# Fitting a nanobody to a cupin domain

This site on a cupin type-2 domain-containing protein from Bacillota posed a mixed chemical problem. Its strands presented hydrophobic side chains among lysines, histidines and glutamates, so a binder had to cover greasy surface while accommodating groups that prefer water. Every structure and binding outcome here came from prediction, and none was measured.

Target sequence: MVSTEKNELGLLFQGPNFVVVKKGGKAGEKVENHNHPEANVVFTVVKGKVDVQLNQEEQHVLTPGTVLHFNGDNFIQATLVEDSEFIVTLVHKPE

Starting nanobody: QVQLQESGGGLVQAGGSLRLSCTTSGRTDDIYVMSWFRQAPGEEREFVGAIKASGNRTDYADSVKGRFTISRDNAKNTFYLQMNSLKTEDTAVYYCAADFIFISAKSPEYAYWGQGTQVTVSS

The predicted pose of the binder on its target:
């Protein structure tokens, strides 16, 4: 087969220039502030509601089906407003 | 690709000490958090402790506090679990895990996992 399906929490795919993980958590849990200067970040909410803050300034309240992209030089932190699941895709920058 | 390899497991008498290593390779600059988990036969995988990229924040399960210490050596891309005052209850396969994102849950949904190393504590 030329394709693989996955839906579990944790690592979904690890390719030569990308990685995809699925995360879940309870209301009130937090994503600690961090960045990924080596990548572009694609953040996808699957369930719940996630309050994302970029560089401790730019705020995005994300709901299922919303996709957020940002250059990984920027710092992300987040709070799960309700029980949530989300997918983080890192697309590594070319050298 | 990020890869994790544990080493240092073995047989040790109760009251003894053992140091496990977890060597990371690949795109290790992605890694934000490292954790140790353990699993005894017939039991669920259990959180042991975690260390964040800063190296100054550690967290431990109550069952190992004061006995186990997590540390890191960035120059060697290696994380350590120092286990002192070992008890027979510490017998398990020990796994290292890593992720590029830390959510405040002690969940087994880490992105990267090692293959495990056996620790057996005899009386």
């Amino acid at each position: 087969m030329v394709s693989t399906e996955k839906n579990e929490l944790g690592l979904l795919f690890q390719g030569p220039n990308f990685v995809v993980v699925k995360k879940g958590g309870k209301a009130g849990e937090k994503v600690e502030n961090h960045n990924h200067p080596e990548a572009n970040v694609v953040f996808t909410v699957v369930k719940g509601k996630v309050d994302v803050q970029l560089n401790q300034e730019e705020q995005h309240v994300l709901t299922p089906g919303t996709v957020l992209h940002f250059n990984g030089d920027n710092f992300i932190q987040a709070t799960l407003v309700e029980d949530s699941e989300f997918i983080v895709t890192l697309v590594h920058k070319p050298e | 690709q990020v890869q994790l390899q544990e080493s240092g497991g073995g047989l040790v008498q109760a009251g003894g000490s053992l140091r496990l290593s977890c060597t990371t390779s690949g795109r290790t600059d992605d890694i934000y958090v490292m954790s140790w988990f353990r699993q005894a036969p017939g039991e669920e995988r259990e959180f042991v402790g975690a260390i964040k990229a800063s190296g100054n924040r550690t967290d431990y399960a109550d069952s190992v506090k004061g006995r186990f210490t997590i540390s890191r050596d960035n120059a060697k891309n290696t994380f350590y679990l120092q286990m002192n005052s070992l008890k027979t209850e510490d017998t398990a396969v020990y796994y290292c895990a890593a992720d590029f994102i830390f959510i405040s849950a002690k969940s087994p949904e880490y992105a990267y996992w090692g293959q495990g190393t056996q620790v057996t504590v005899s009386s």

Numbering is sequential along each chain, not by an antibody scheme. Each trial mutated the parent sequence, meaning the best nanobody so far, mainly in the binding loops CDR1 and CDR3.

## Trial 1: F102->G/A111->D

In CDR3, F102 lay against target E32, their backbones hydrogen-bonded, while A111 grazed target L11 and V21. The variant was predicted to bind far worse and had no reliable placement. Glycine may have loosened the loop, or aspartate may have been costly beside hydrophobic residues.

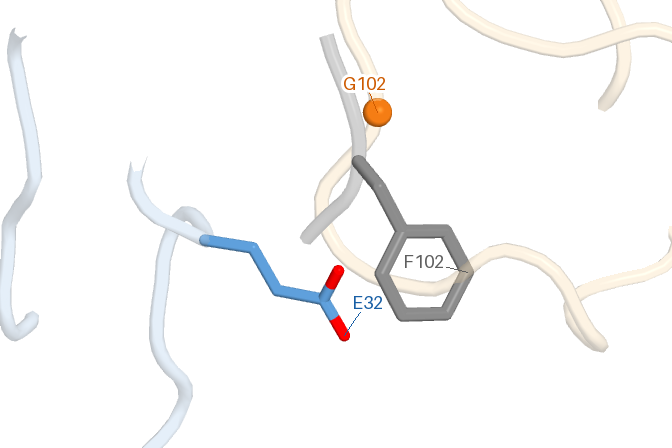
F102->G beside target E32, with the old side chain gray, the new one orange and target residues blue. These views use one predicted model apiece and draw its polar contacts as dashes; the description keeps to bonds found in a majority of the models.

## Trial 2: R27->N/A105->V

R27 in CDR1 rested on target H92 and hydrogen-bonded to it; A105 in CDR3 had no stable partner. By the model, binding became less likely. N27 only brushed H92 and V105 remained unengaged, suggesting that asparagine lacked the necessary reach.

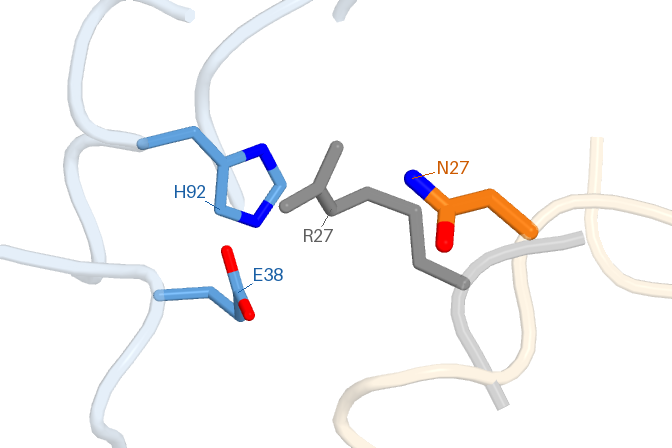
R27->N near target E38 and H92.

## Trial 3: D99->S/F100->Y

D99 in CDR3 formed a salt bridge with target K23. Its neighbour F100 covered target V19, V21, V88 and L90, a hydrophobic patch, and also touched H36. Predicted binding was much worse, with no trustworthy pose. Losing the charge pair or pushing a hydroxyl into the patch could each explain this.

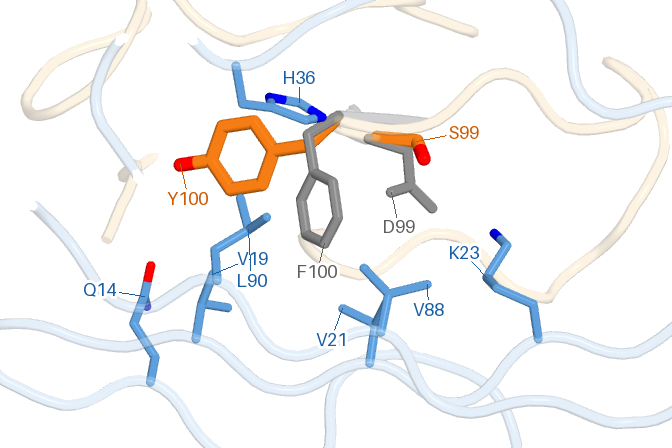
D99->S/F100->Y laid onto the parent's pose, near target V19, V21, K23, V88 and L90.

## Trial 4: E109->D/A111->D

E109 in CDR3 leaned on target L9, and A111 lay at the edge of target L11 and V21. The model rated this variant far less likely to bind. Yet D109 kept the L9 contact, and D111 gained a salt bridge to target K23. A111->D had now appeared in two large setbacks, hinting that stripping water from a charge here cost more than a bridge repaid.

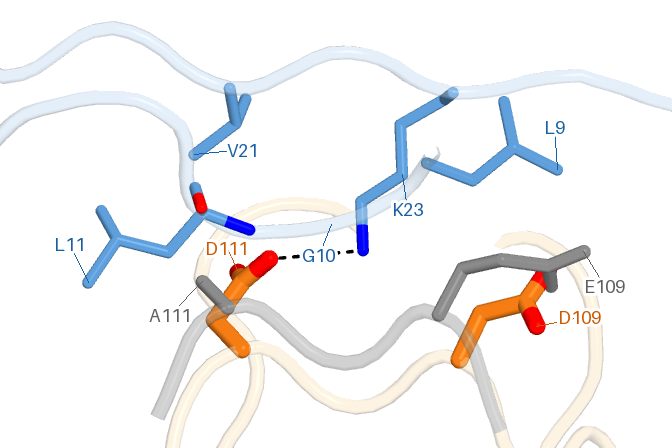
E109->D/A111->D with target L9, L11, V21 and K23.

## Trial 5: D30->S/Y32->A

In CDR1, D30 hydrogen-bonded to target H92 but sat near the like charge of target E38. Y32 hydrogen-bonded to target E32 and lay against H34. The pair was predicted to bind worse. S30 gained a hydrogen bond to E38, but losing the H92 bond and the tyrosine's contacts probably outweighed that relief.

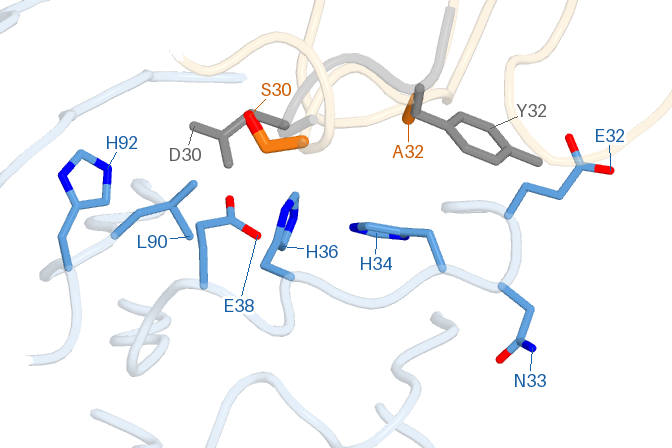
D30->S/Y32->A with target E32, H34, E38 and H92.

## Trial 6: D30->N/K52->N

D30 contacted target E38 and H92, while K52 in CDR2 formed a salt bridge with target E32. Binding was less likely, by the model. N30 still touched E38 but lost the H92 bond, and N52 scarcely reached E32. Removing the repulsion apparently did not cover these losses.

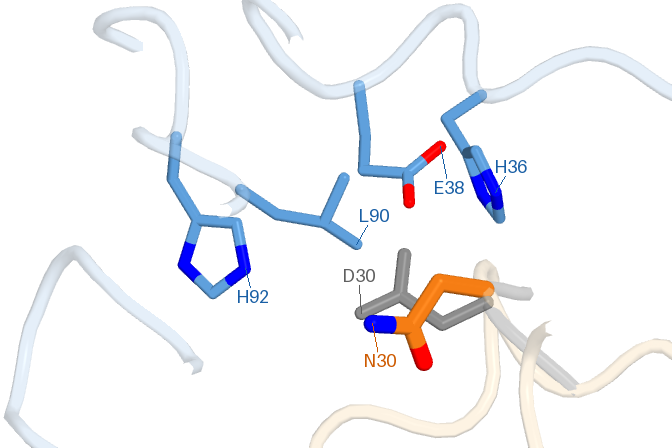
D30->N among target H36, E38, L90 and H92.

## Trial 7: S104->G/E109->T

S104 in CDR3 had no lasting contact, and E109 rested on target L9. Predicted binding was about the same, so the parent sequence stayed. G104 skimmed target E29, while T109 kept L9 and hydrogen-bonded through its backbone to target K23. A charge at binder position 109 therefore seemed dispensable.

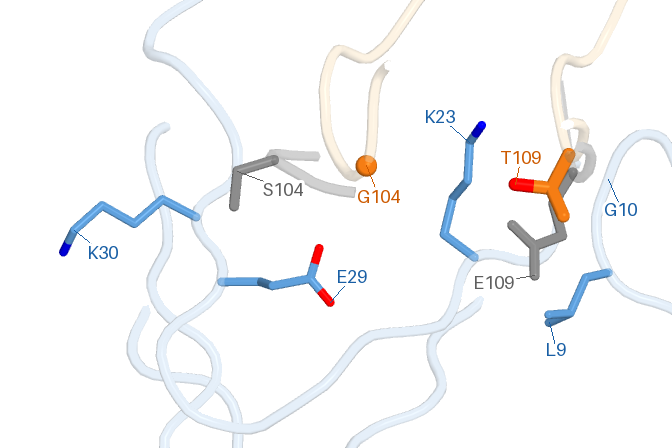
S104->G/E109->T near target L9, K23 and E29.

## Trial 8: F100->S/F102->H

F100 covered the target's hydrophobic patch, and F102 lay along target E32. This variant was much less likely to bind, according to the model, which could not place it confidently. Small, polar serine would plausibly leave the patch uncovered, although histidine may have contributed.

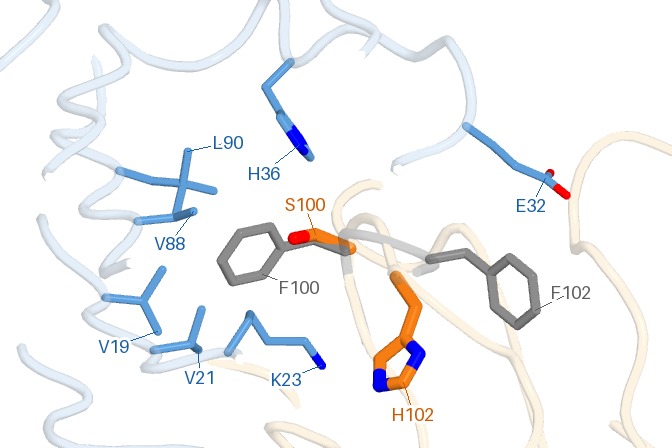
F100->S/F102->H laid onto the parent's pose, near target V19, V21, E32, V88 and L90.

## Trial 9: Y32->R/I101->N

Y32 engaged target E32 and H34, while I101 in CDR3 nestled among target K23, V31, H34 and F86. The prediction was for far worse binding, and no dependable complex emerged. Asparagine probably suited that largely nonpolar niche poorly, but its effect could not be separated from losing the tyrosine.

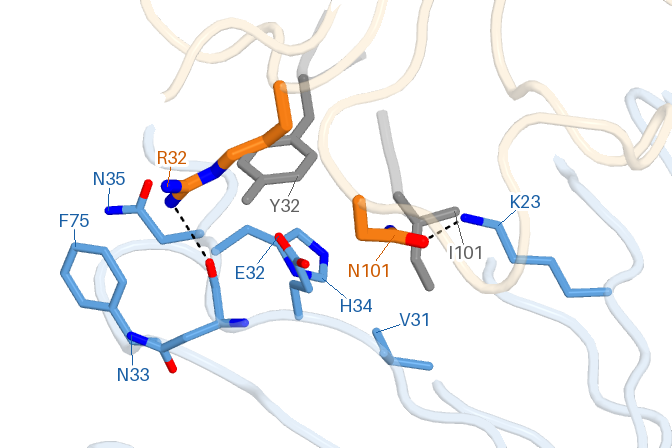
Y32->R/I101->N near target K23, V31, E32 and H34.

## Trial 10: D29->S/K52->R

D29 in CDR1 sat close to the negative charge of target E38, and K52 paired with target E32. The variant was predicted to bind better and became the parent sequence. Neutral S29 lightly touched E38, R52 retained the salt bridge, and the F100 backbone gained a hydrogen bond to target H34. Unlike trial 6, this pair plausibly eased repulsion without giving up the bridge, though neither mutation was tested alone.

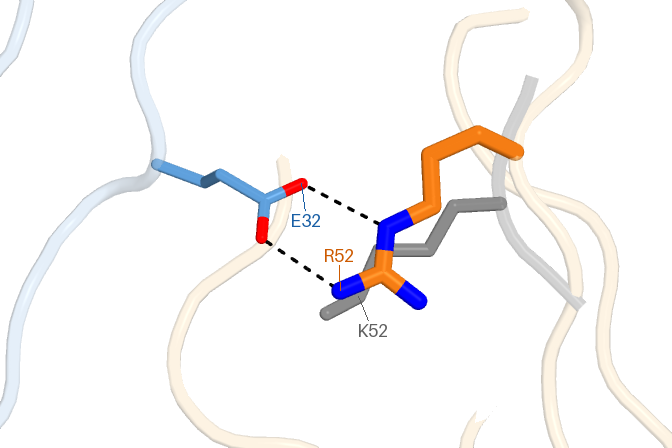
K52->R beside target E32.

## Trial 11: I101->F/E109->D

In the new parent sequence, I101 occupied its niche by target V31 and F86, and E109 touched target L9 and K23. Modelled binding was essentially unchanged, and neither mutation was kept. F101 reached target V88 as F100 lost it, while D109 added a salt bridge to K23. The niche appeared to accept a larger hydrophobe, and tolerance of D109 cast further suspicion on A111->D in trial 4.

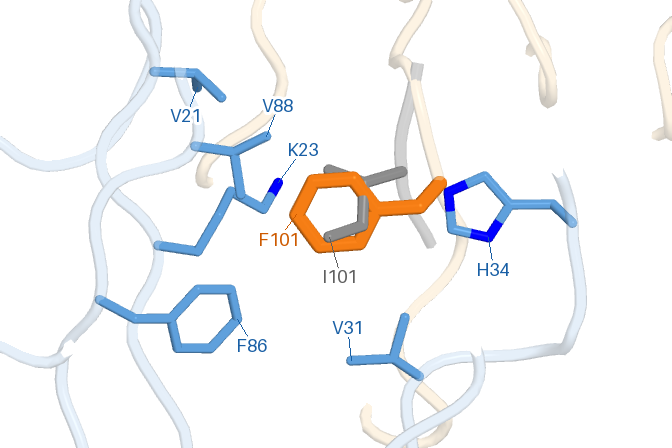
I101->F among target K23, V31, H34, F86 and V88.

## Trial 12: D99->L/F100->G

D99 paired with target K23, and F100 spanned the hydrophobic patch. By the model, binding became far less likely, without a credible pose. As in trial 3, the salt bridge and the packing were altered together, so either loss could have been responsible.

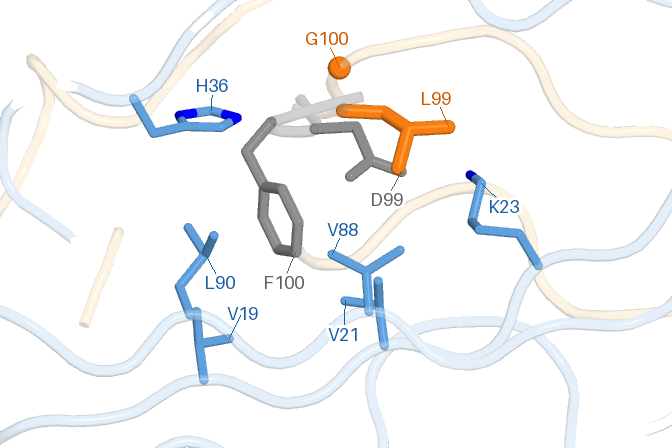
D99->L/F100->G laid onto the parent's pose, near target V19, V21, K23, V88 and L90.

## Trial 13: F100->L/S104->N

F100 contacted the patch and target H36, whereas S104 only grazed target E29 and K30. Better binding was predicted, and both mutations entered the parent sequence. L100 still covered the patch and kept the backbone hydrogen bond to H36. N104 hydrogen-bonded to E29, and binder I103 shifted its packing from target K23 to E29 and K30. An aromatic ring at position 100 thus seemed unnecessary, although the gain could have come from either mutation.

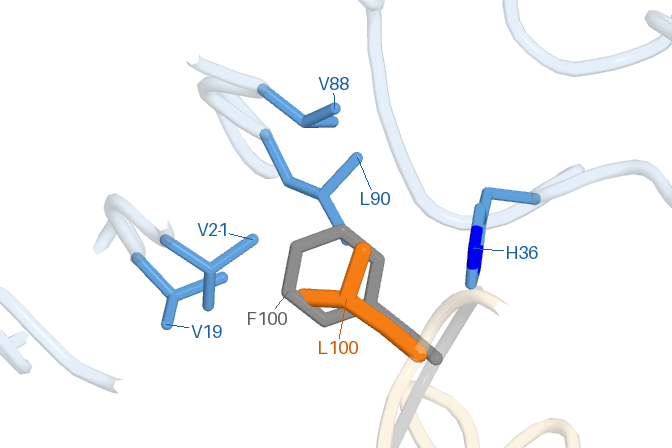
F100->L among target V19, V21, H36, V88 and L90.

## Trial 14: I101->G/N104->R

I101 sat against target K23, V31, H34 and F86, and N104 bonded to target E29. The variant was predicted to bind much worse, and its placement was uncertain. Glycine likely emptied the niche and loosened the loop; the bulky arginine may have added to the damage.

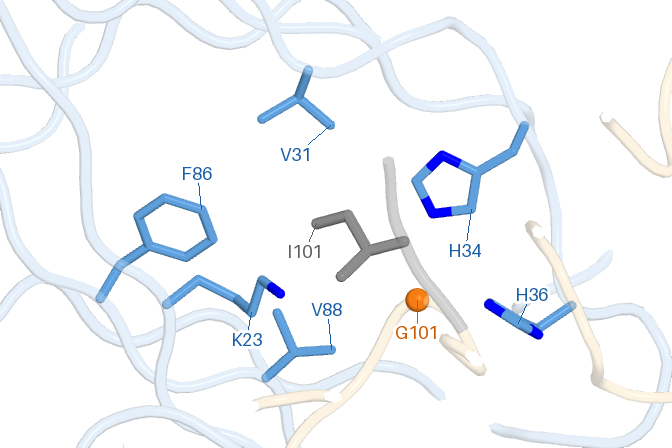
I101->G laid onto the parent's pose, near target K23, V31, H34 and F86.

## Trial 15: Y110->F/Y112->L

Late in CDR3, Y110 brushed target G10 and K23, and Y112 rested on target L11. The model judged binding far less likely. F110 had no steady contact, L112 kept L11, and binder L100 lost target V88. These modest changes did not explain so large a drop.

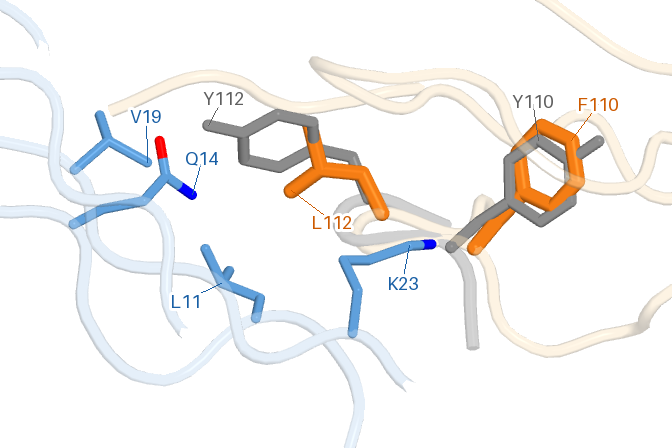
Y110->F/Y112->L near target L11, Q14, V19 and K23.

## Trial 16: Y32->N/E109->Y

Y32 touched target H34 and hydrogen-bonded to target E32 and the N33 backbone. E109 contacted target L9 and, through its backbone, K23. Predicted binding worsened. N32 and Y109 kept the packing on H34 and L9, respectively, but lost those hydrogen bonds, a plausible source of the decline.

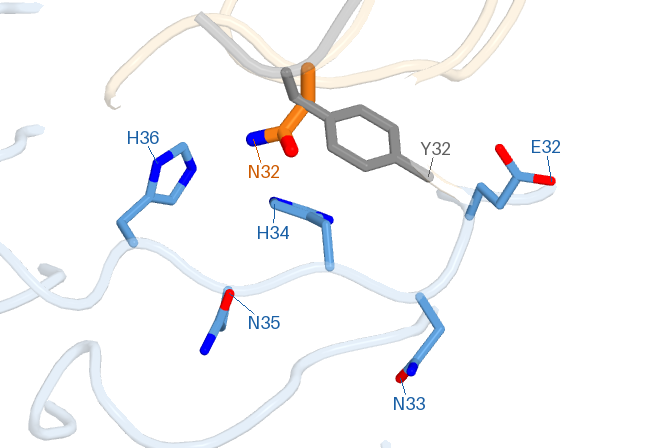
Y32->N near target E32, N33 and H34.

## Trial 17: L100->I/N104->I

L100 covered the hydrophobic patch, and N104 hydrogen-bonded to target E29. The variant was about as likely to bind, by the model, so the parent sequence was retained. I100 lost target V19 but held the rest of the patch. I104 traded the E29 bond for a backbone hydrogen bond with target K30 and packing against E32, so gains and losses may have balanced.

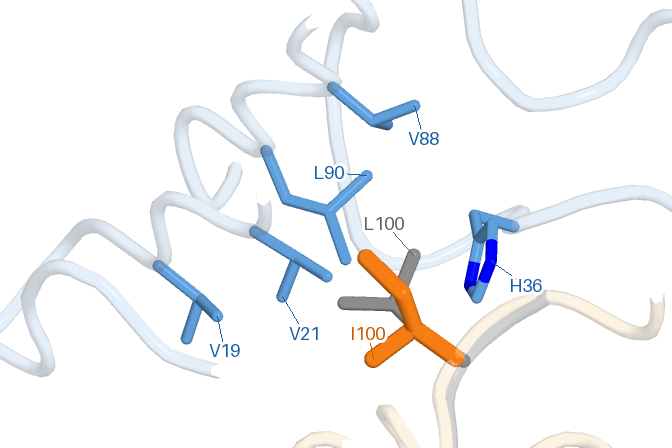
L100->I among target V19, V21, H36, V88 and L90.

## The final design

The best design came from trial 13 and carried D29->S/K52->R/F100->L/S104->N. It was predicted to bind far better than the starting nanobody, with a confidently modelled interface.

Final sequence: QVQLQESGGGLVQAGGSLRLSCTTSGRTSDIYVMSWFRQAPGEEREFVGAIRASGNRTDYADSVKGRFTISRDNAKNTFYLQMNSLKTEDTAVYYCAADLIFINAKSPEYAYWGQGTQVTVSS

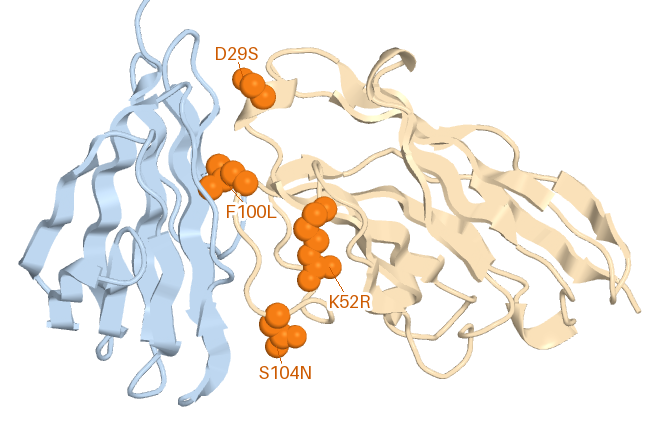
The final complex, with the target pale blue, the binder pale orange and side chains that differ from the start as orange spheres.

## What this target wants from a binder

The predictions favored a hydrophobic CDR3 core: binder position 100 on target V19, V21, V88 and L90, position 101 against target V31, H34 and F86, and I103 reaching target L80 and F86. Leucine, isoleucine or phenylalanine served at 100, and isoleucine or phenylalanine at 101. Within this stretch, binder F102 paired its backbone with target E32.

Around that core, the predictions favored complementary polar groups. Acidic D99 met target K23, while basic R52 and R57 and the tyrosine at 32 met target E32. Binder R27 and D30 held target H92, N104 bonded to target E29, and neutral S29 lay near target E38. Positions 104 and 109 tolerated some variety.

Variants with glycine or a polar group at 100 or 101, aspartate at 111, or replacements of D99, F102 or the Y110 and Y112 pair were all predicted to bind far worse. Shortening R27, Y32 or K52 accompanied smaller declines. Because mutations always came in pairs, these are patterns to avoid rather than isolated effects of single residues.